# Fitting a nanobody to a Rubrivivax lysozyme inhibitor domain

A tryptophan, the only one in the target sequence, sits in a site made of strands and charged loops. The target is a C-type lysozyme inhibitor domain-containing protein from Rubrivivax, and the binder is a 121-residue nanobody. Every structure and every change in binding here is a computed prediction, unconfirmed by measurement.

Target sequence: MKRLVFFAPVAATACAAPTVDEIHALFACDDGRTLDVVFVPERELARLAWDGDTLELPQQRTGSGYAYSNGRVGLRGKGTELQLEIGRRVPVDCREVRRKPLAER

Starting nanobody: DVQLQESGGGSVQAGGSLTLSCTASGLGGGIKLMGWYRQAPGKERELIATILDRGDANYKDSVQGRFIITRDNTGDNTKSTVTLQMNRLKPEDTAVYYCNTQTVGFGAATWGQGTRVTVSS

Backbone model:
């Protein structure tokens, strides 16, 4: 009977992270805050910088535009307009002010 | 903490011009968005113009083409001067104008006293 020599565990392929299309958007809000949002449509999520950390906001179904929420913080938008929703507070109106990803000019 | 001081407000007749100025200090490192806001009597405050530290500007449609935001930073990016050149002023531009630097993420901004602009017919 043959025996198989087991190879060393596959080295973690230290892959370059796959190139996933990300949409980096900056919004300025009427209450004076800025939202730095990374939309990742292929993963059905958005990332939002929040209180020194990053929130992951799963995409929600909507009739038009987009919606992302983790149940406490939500982003609901259409075009360049976005509402920030925090708990049961009155939503805050925000507008995309476009910070081009610094494509390294 | 960021320290803000607006100036340059006043009264003008419709069609006139004003230049507002704001000095912001206490900025941390990294990229900061600066903005001009206004609050007309009986209305909510609205953002009308923004500028990134590299000079990219954005305007609300109602002021596009009439207002020009510019920005000058110190070399270490801890102090910025932002101006708002307001041309062809209309009575609808009557408001208290505020500048602010945006904080990324959780908290809303703290506001100063603002500078009043009155545009008469």
């Amino acid at each position: 009977m043959k025996r198989l020599v087991f190879f060393a565990p596959v080295a973690a392929t230290a892959c370059a992270a796959p190139t996933v299309d990300e949409i980096h958007a900056l919004f300025a809000c009427d209450d004076g805050r800025t939202l730095d949002v990374v939309f990742v449509p292929e993963r059905e999520l958005a990332r939002l910088a929040w209180d020194g950390d990053t929130l992951e906001l799963p995409q929600q179904r909507t009739g038009s535009g987009y919606a992302y929420s983790n149940g406490r913080v939500g982003l609901r938008g259409k075009g360049t307009e976005l509402q920030l929703e925090i708990g049961r507070r009155v939503p805050v109106d925000c507008r995309e002010v476009r910070r081009k990803p610094l494509a390294e000019r | 903490d960021v320290q803000l001081q607006e100036s340059g407000g006043g009264s003008v007749q419709a069609g006139g011009s004003l230049t507002l100025s704001c000095t912001a200090s206490g900025l941390g490192g990294g990229i900061k968005l600066m903005g001009w806001y206004r609050q007309a009597p009986g209305k909510e405050r609205e953002l009308i113009a923004t500028i990134l530290d590299r000079g990219d500007a954005n305007y609300k449609d109602s002021v596009q083409g009439r207002f020009i935001i510019t920005r000058d930073n110190t070399g270490d990016n801890t102090k910025s001067t932002v101006t708002l050149q307001m041309n062809r002023l209309k009575p609808e531009d009557t408001a208290v104008y505020y500048c602010n630097t945006q904080t990324v993420g959780f908290g809303a901004a703290t506001w100063g006293q603002g500078t009043r602009v009155t545009v008469s017919s």

Numbering runs sequentially along each chain and follows no antibody scheme. At the start, the binder's framework residues Y37, L47 and W111 meet the target between A28 and G32. Of its binding loops, CDR1 and CDR2 rest against target V97, CDR2 also reaches R99, and CDR3 follows D31 through T34. Each candidate mutates the binder and is compared with the parent sequence, meaning the best design so far.

## The tip of CDR3

What happens to binding with G105→D and F106→R? It likely goes down. In the parent sequence, G105 lies loosely against target T34, A49 and W50, while F106 grazes target R33 and D51. The candidate puts charges at both CDR3 positions and cannot be placed reliably on the target, so its contacts cannot show which mutation is responsible. Neither is kept.

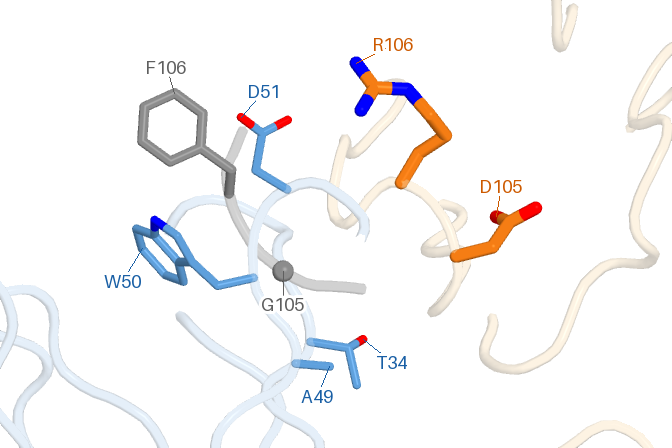
G105→D and F106→R are overlaid on the parent pose near target T34, A49, W50 and D51, with old side chains gray, new ones orange and target residues blue. Throughout, dashed lines are the polar contacts of just the one model drawn; a bond that most other predictions lack is treated as absent in the text.

How would you characterise the effect of F106→W? It is highly favourable, with a large predicted gain in binding. Where phenylalanine only skims the surface, W106 packs against target W50, R72, V73 and I86 and makes backbone hydrogen bonds with R33 and D51. The larger ring probably reaches a mostly hydrophobic patch that phenylalanine leaves uncovered.

The surrounding interface shifts too. Binder T103 gains a backbone hydrogen bond with target G32, binder L33 eases off target V97, and binder L52 moves from target R99 to R98, which also comes close to the like charge of binder K32. This candidate becomes the parent sequence.

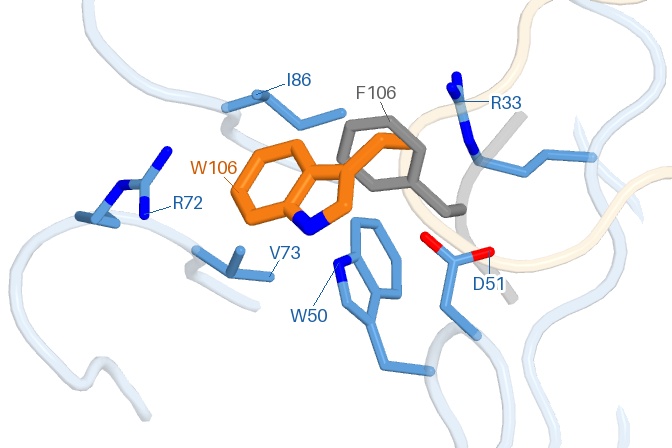
F106→W is shown among target R33, W50, D51, R72, V73 and I86.

## Around the target's G32–T34 strand

Does a candidate with D56→E and A108→S outperform the parent sequence? No, it is predicted to underperform. In CDR2, position 56 trades a faint contact with target R98 for one with V97. In CDR3, A108 brushes target R33, but serine finds no lasting partner. Binder W106 also loses its backbone hydrogen bond to R33, which may contribute to the decline. The pair is dropped.

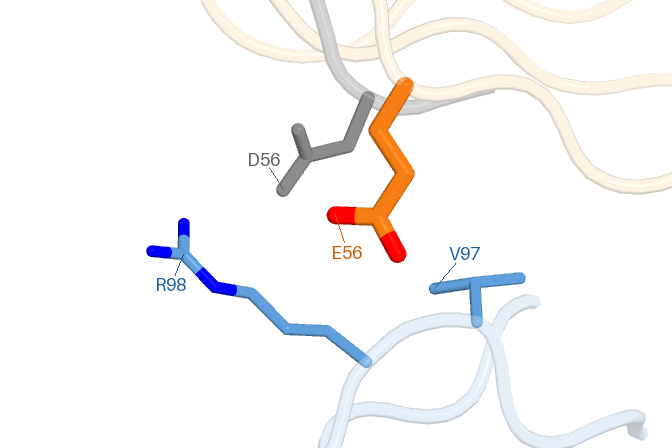
D56→E is shown beside target V97 and R98.

Does Q102→N leave affinity intact? No, predicted affinity drops sharply. Q102 in CDR3 rests on target T34, whereas asparagine, one carbon shorter, only grazes G32, R33 and T34. Neighbouring binder T103 loses its backbone hydrogen bonds with target G32 and T34. Glutamine's reach seems to help hold the two backbones together, and Q102 stays.

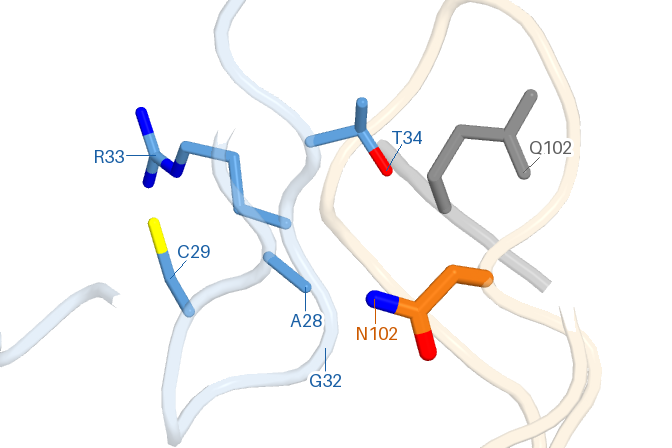
Q102→N is shown with target A28, C29, G32, R33 and T34.

What happens to binding with A108→S alone? It likely falls a long way. Alanine has only a light contact with target R33, and the serine candidate has no dependable pose. An added hydroxyl could alter the shape of CDR3, but the contacts do not explain so large an effect. The parent sequence keeps A108.

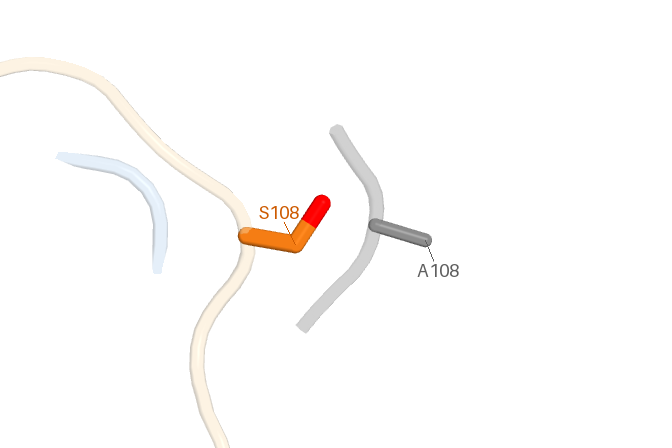
A108→S is shown with no target residue near enough to draw.

How do Q102→T and G105→F together affect binding? Very unfavourably: modelled binding suffers badly. In the parent sequence, Q102 leans on target T34 and the G105 backbone hydrogen-bonds to target R33. The candidate settles into no trustworthy pose. A short, branched threonine or a bulky ring in place of glycine might each disturb CDR3, but their effects cannot be separated. Both are discarded.

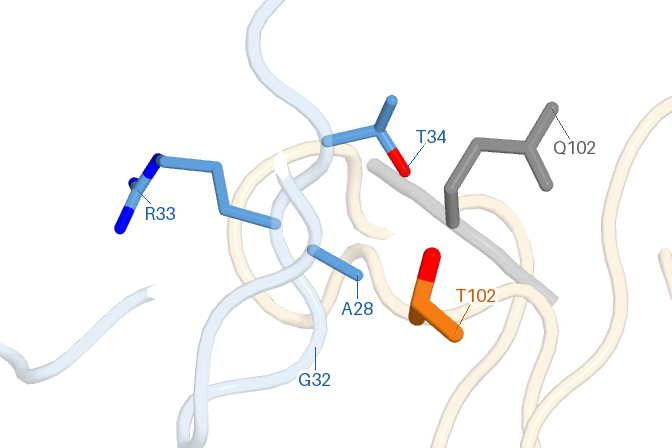
Q102→T is overlaid on the parent pose near target A28, G32, R33 and T34.

Is it fair to say that T103→K beats the parent sequence? No, it is expected to bind far less well. T103 pairs its backbone with target G32 and T34, while lysine hardly reaches T34. Binder Q102 also comes off T34, and binder G105 loses its hydrogen bond to target R33. Threonine favours an extended backbone, which may be why this side chain matters to a main-chain contact. T103 stays.

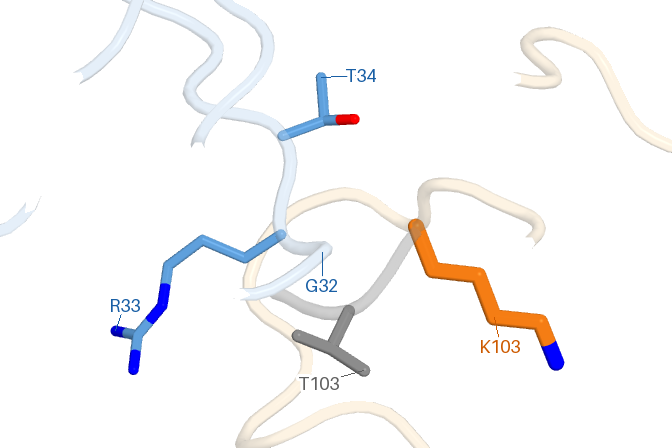
T103→K is shown beside target G32, R33 and T34.

## CDR2 and the target's R95–R98 strand

Do R54→D and D56→E leave affinity unchanged? No, predicted affinity increases. Beforehand, R54 has no stable target contact and D56 only brushes target R98. Afterwards, D54 and E56 each form a salt bridge with R98, and binder K32 no longer sits close to that arginine.

Making CDR2 more negative plausibly suits this positive spot, enough to outweigh binder V104 coming off target W50. E56 makes no such bridge in the earlier candidate that retains R54, so the mutations may cooperate. Both join F106→W in the parent sequence.

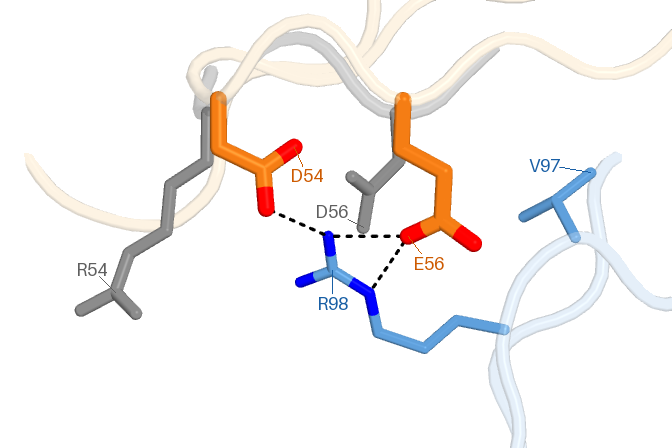
R54→D and D56→E are shown with target V97 and R98.

What happens to binding with L52→E and T103→E? It likely drops steeply. L52 lies against target R98, and T103 pairs with the backbone of target G32 and T34. With glutamate at both positions, no reliable pose emerges. Lost nonpolar packing, disturbed strand pairing or crowding of negative charge in CDR2 could each contribute. Neither mutation is kept.

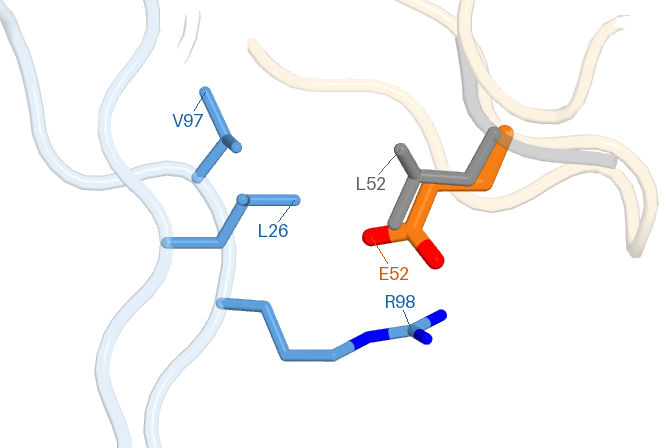
L52→E is overlaid on the parent pose near target L26, V97 and R98.

How would you describe the effect of T50→A? It is strongly unfavourable for predicted binding. Binder T50, in CDR2, sits against target V97, which the smaller alanine scarcely reaches. Further off, binder L47 loses its packing with target C29, and binder T103 its pairing with target G32 and T34. Threonine's bulk may help seat the whole nanobody, and it stays.

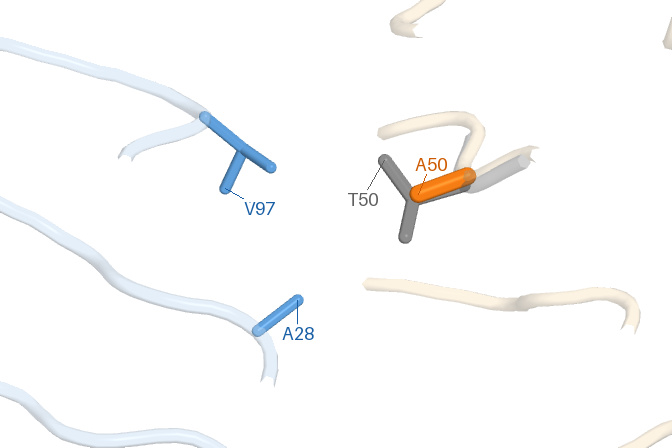
T50→A is shown with target A28 and V97.

Does the candidate with D54→S and G105→S outperform the parent sequence? No, its computed binding is much weaker. S105 keeps the backbone hydrogen bond to target R33, adds a hydrogen bond to the backbone of A49 and packs against W50. However, neutral S54 loses hold of target R98, and the salt bridge from binder E56 goes too. Binder T103 and W106 also lose backbone bonds to target G32 and R33, respectively. The new contacts apparently cannot offset these losses, and the pair is dropped.

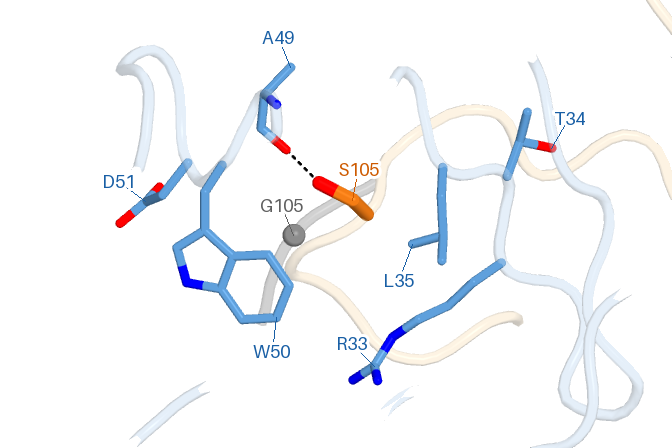
G105→S is shown among target R33, T34, L35, A49, W50 and D51.

## The CDR3 and CDR1 surfaces

Is affinity preserved with T101→K and W106→K? No, it is predicted to drop. Position 101 just grazes target G32 with either side chain. K106 merely brushes target R33, giving up tryptophan's packing with W50, R72, V73 and I86. That loss is the likelier cause, although neither mutation is tested alone. Binder A108 and A109 gain contacts around target D31, seemingly too little to compensate. The parent sequence stands.

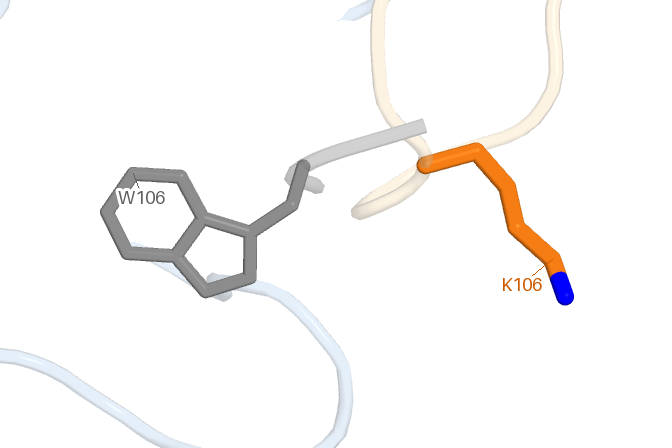
W106→K is shown with the parent binder overlaid on the candidate's pose and no target residue near enough to draw.

What happens to binding with I31→R and L33→Y in CDR1? It likely weakens greatly. Position 31 has no steady partner before or after. Y33 packs against target A28 and T34, which leucine touches only lightly. The contacts do not explain the decline, a reminder that extra packing need not improve predicted binding. Neither mutation is carried forward.

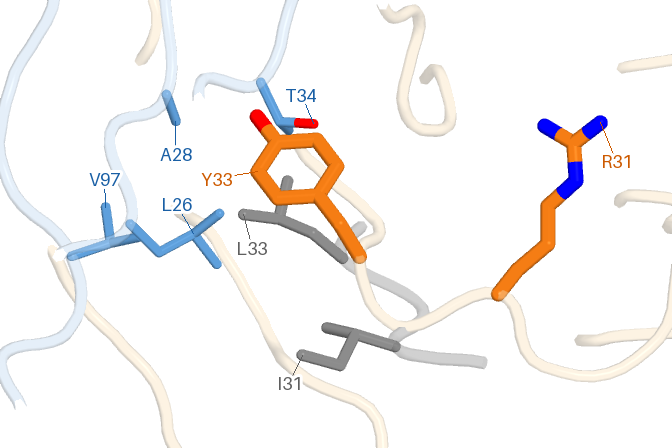
I31→R and L33→Y are shown with target L26, A28, T34 and V97.

How would you characterise G105→Y? It is very unfavourable for modelled binding. Glycine's backbone hydrogen bond to target R33 disappears, and tyrosine finds no lasting contact. Binder T103 unpairs from target G32 and T34, and binder L47 leaves target C29. The loop probably relies on glycine's small size or backbone freedom, which fits the poorer results of the paired candidates carrying D, F or S here. G105 stays.

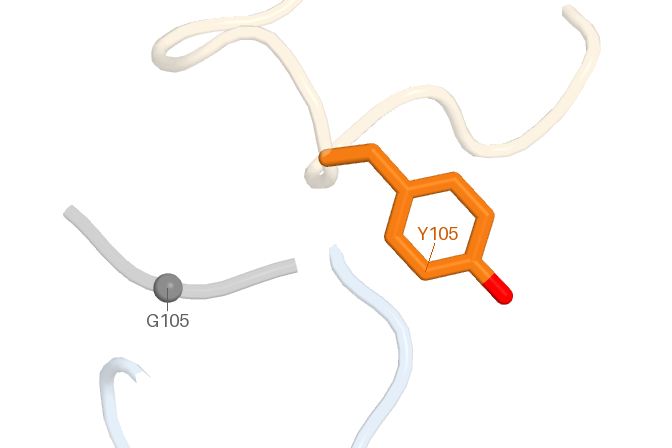
G105→Y is shown with the parent binder overlaid on the candidate's pose and no target residue within drawing range.

Does G107→I outperform the parent sequence? No, it is predicted to fall far short. Glycine lightly touches target R33 and D51, and isoleucine only R33. Next door, binder W106 exchanges its backbone hydrogen bond to target D51 for packing, while binder T103 loses its pairing with target G32 and T34. A branched side chain may force CDR3 into a different shape. G107 is retained.

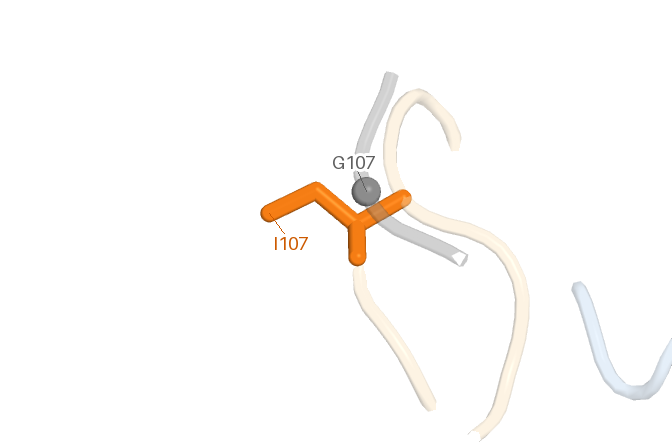
G107→I is shown with no target residue close enough to include.

## Around target V97 and R98

Does N58→K leave affinity intact? No, expected affinity drops a great deal. Both side chains pack against target V97, but only asparagine hydrogen-bonds to the backbone of target E96. Binder T103 also loses its bond with target G32. The missing bonds may explain the result, and a positive charge near target R95 and R98 could add to the cost. N58 stays.

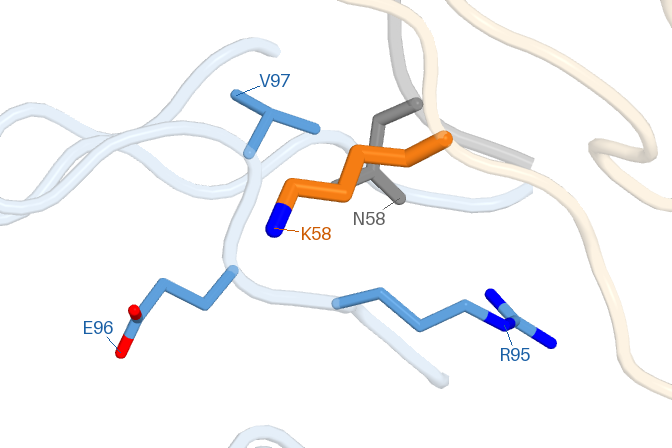
N58→K is shown beside target R95, E96 and V97.

What happens to binding with D54→G? It likely goes down sharply. Glycine cannot form aspartate's salt bridge with target R98 and makes no steady contact of its own. Binder L47 slips off target C29, and binder T103 loses its pairing with target G32 and T34. This single mutation shows that D54 matters in the modelled parent, probably through its charge, though glycine may also loosen CDR2. D54 is kept.

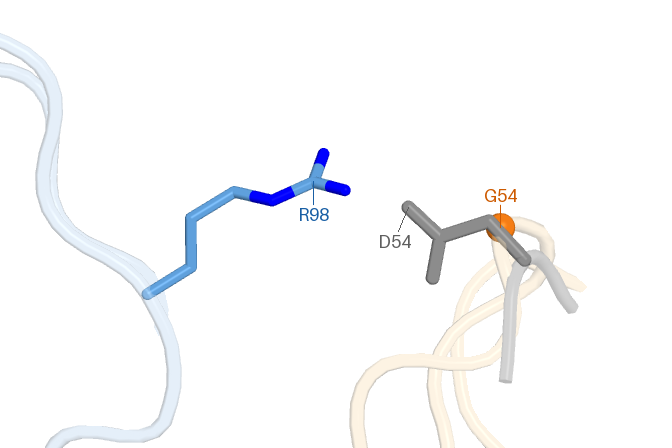
D54→G is shown next to target R98.

How would you describe the combined effect of L33→F and N58→Q? It is unfavourable, with a large predicted loss of binding. F33 turns light contacts with target A28, T34 and V97 into firmer packing. The longer Q58 still rests on V97, but its hydrogen bond moves from the backbone of target E96 to that of V97. Binder E56 loses its bridge to target R98, and binder T103 its bond with target G32. Either larger side chain might nudge the nanobody out of place, and neither is kept.

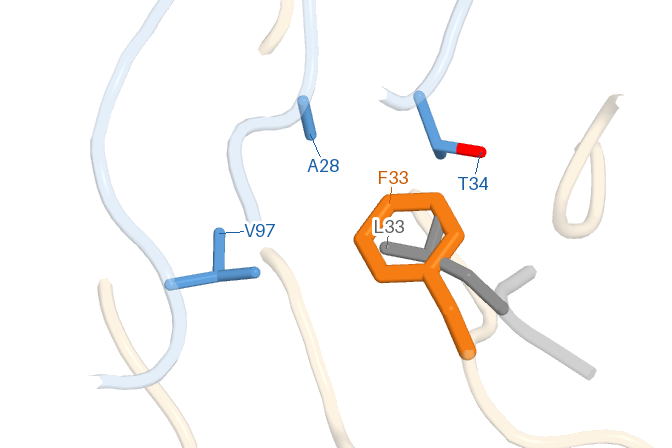
L33→F is shown with target A28, T34 and V97.

## The whole interface

The best design overall carries R54→D, D56→E and F106→W. It is predicted to bind far better than the starting nanobody, and its interface is modelled with confidence.

Final nanobody: DVQLQESGGGSVQAGGSLTLSCTASGLGGGIKLMGWYRQAPGKERELIATILDDGEANYKDSVQGRFIITRDNTGDNTKSTVTLQMNRLKPEDTAVYYCNTQTVGWGAATWGQGTRVTVSS

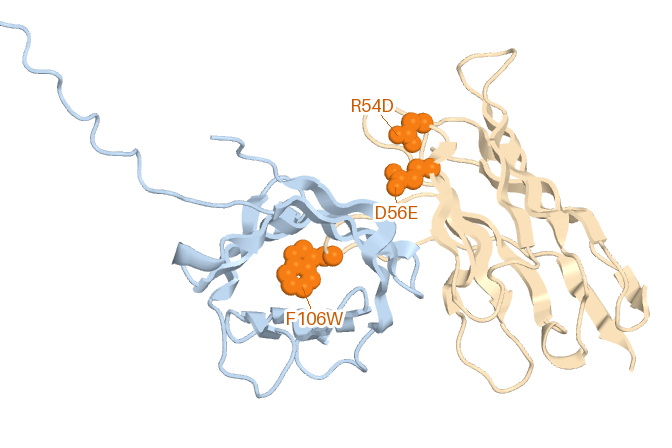
The final complex is shown with the target pale blue, the binder pale orange and the side chains that differ from the start as orange spheres.

In CDR3, the predictions favour tryptophan at binder position 106, set against target W50, R72, V73 and I86. They also favour an extended stretch along target G32 to T34, where Q102 supplies a long enough side chain and T103 pairs backbone to backbone. Glycine is preferred at 105 and 107, and alanine at 108.

In CDR2, they favour acidic side chains at 54 and 56 facing target R98, with the nonpolar L52 alongside. Binder T50 and N58 cover target V97, and asparagine has the length to bond with the backbone of target E96. Framework residues Y37, L47 and W111 complete the interface along target A28 to G32, although no candidate tests them.

The predictions argue against shortening the side chains at binder positions 50 and 102, removing the acid at 54, adding bulk at 105 or 107, and placing lysine at 58 or 103. Positive residues at 106 and aromatic ones at 33 also look unpromising, though both appear only in paired mutations. Across these models, a new local contact is seldom worth disturbing the backbone pairing between CDR3 and the target.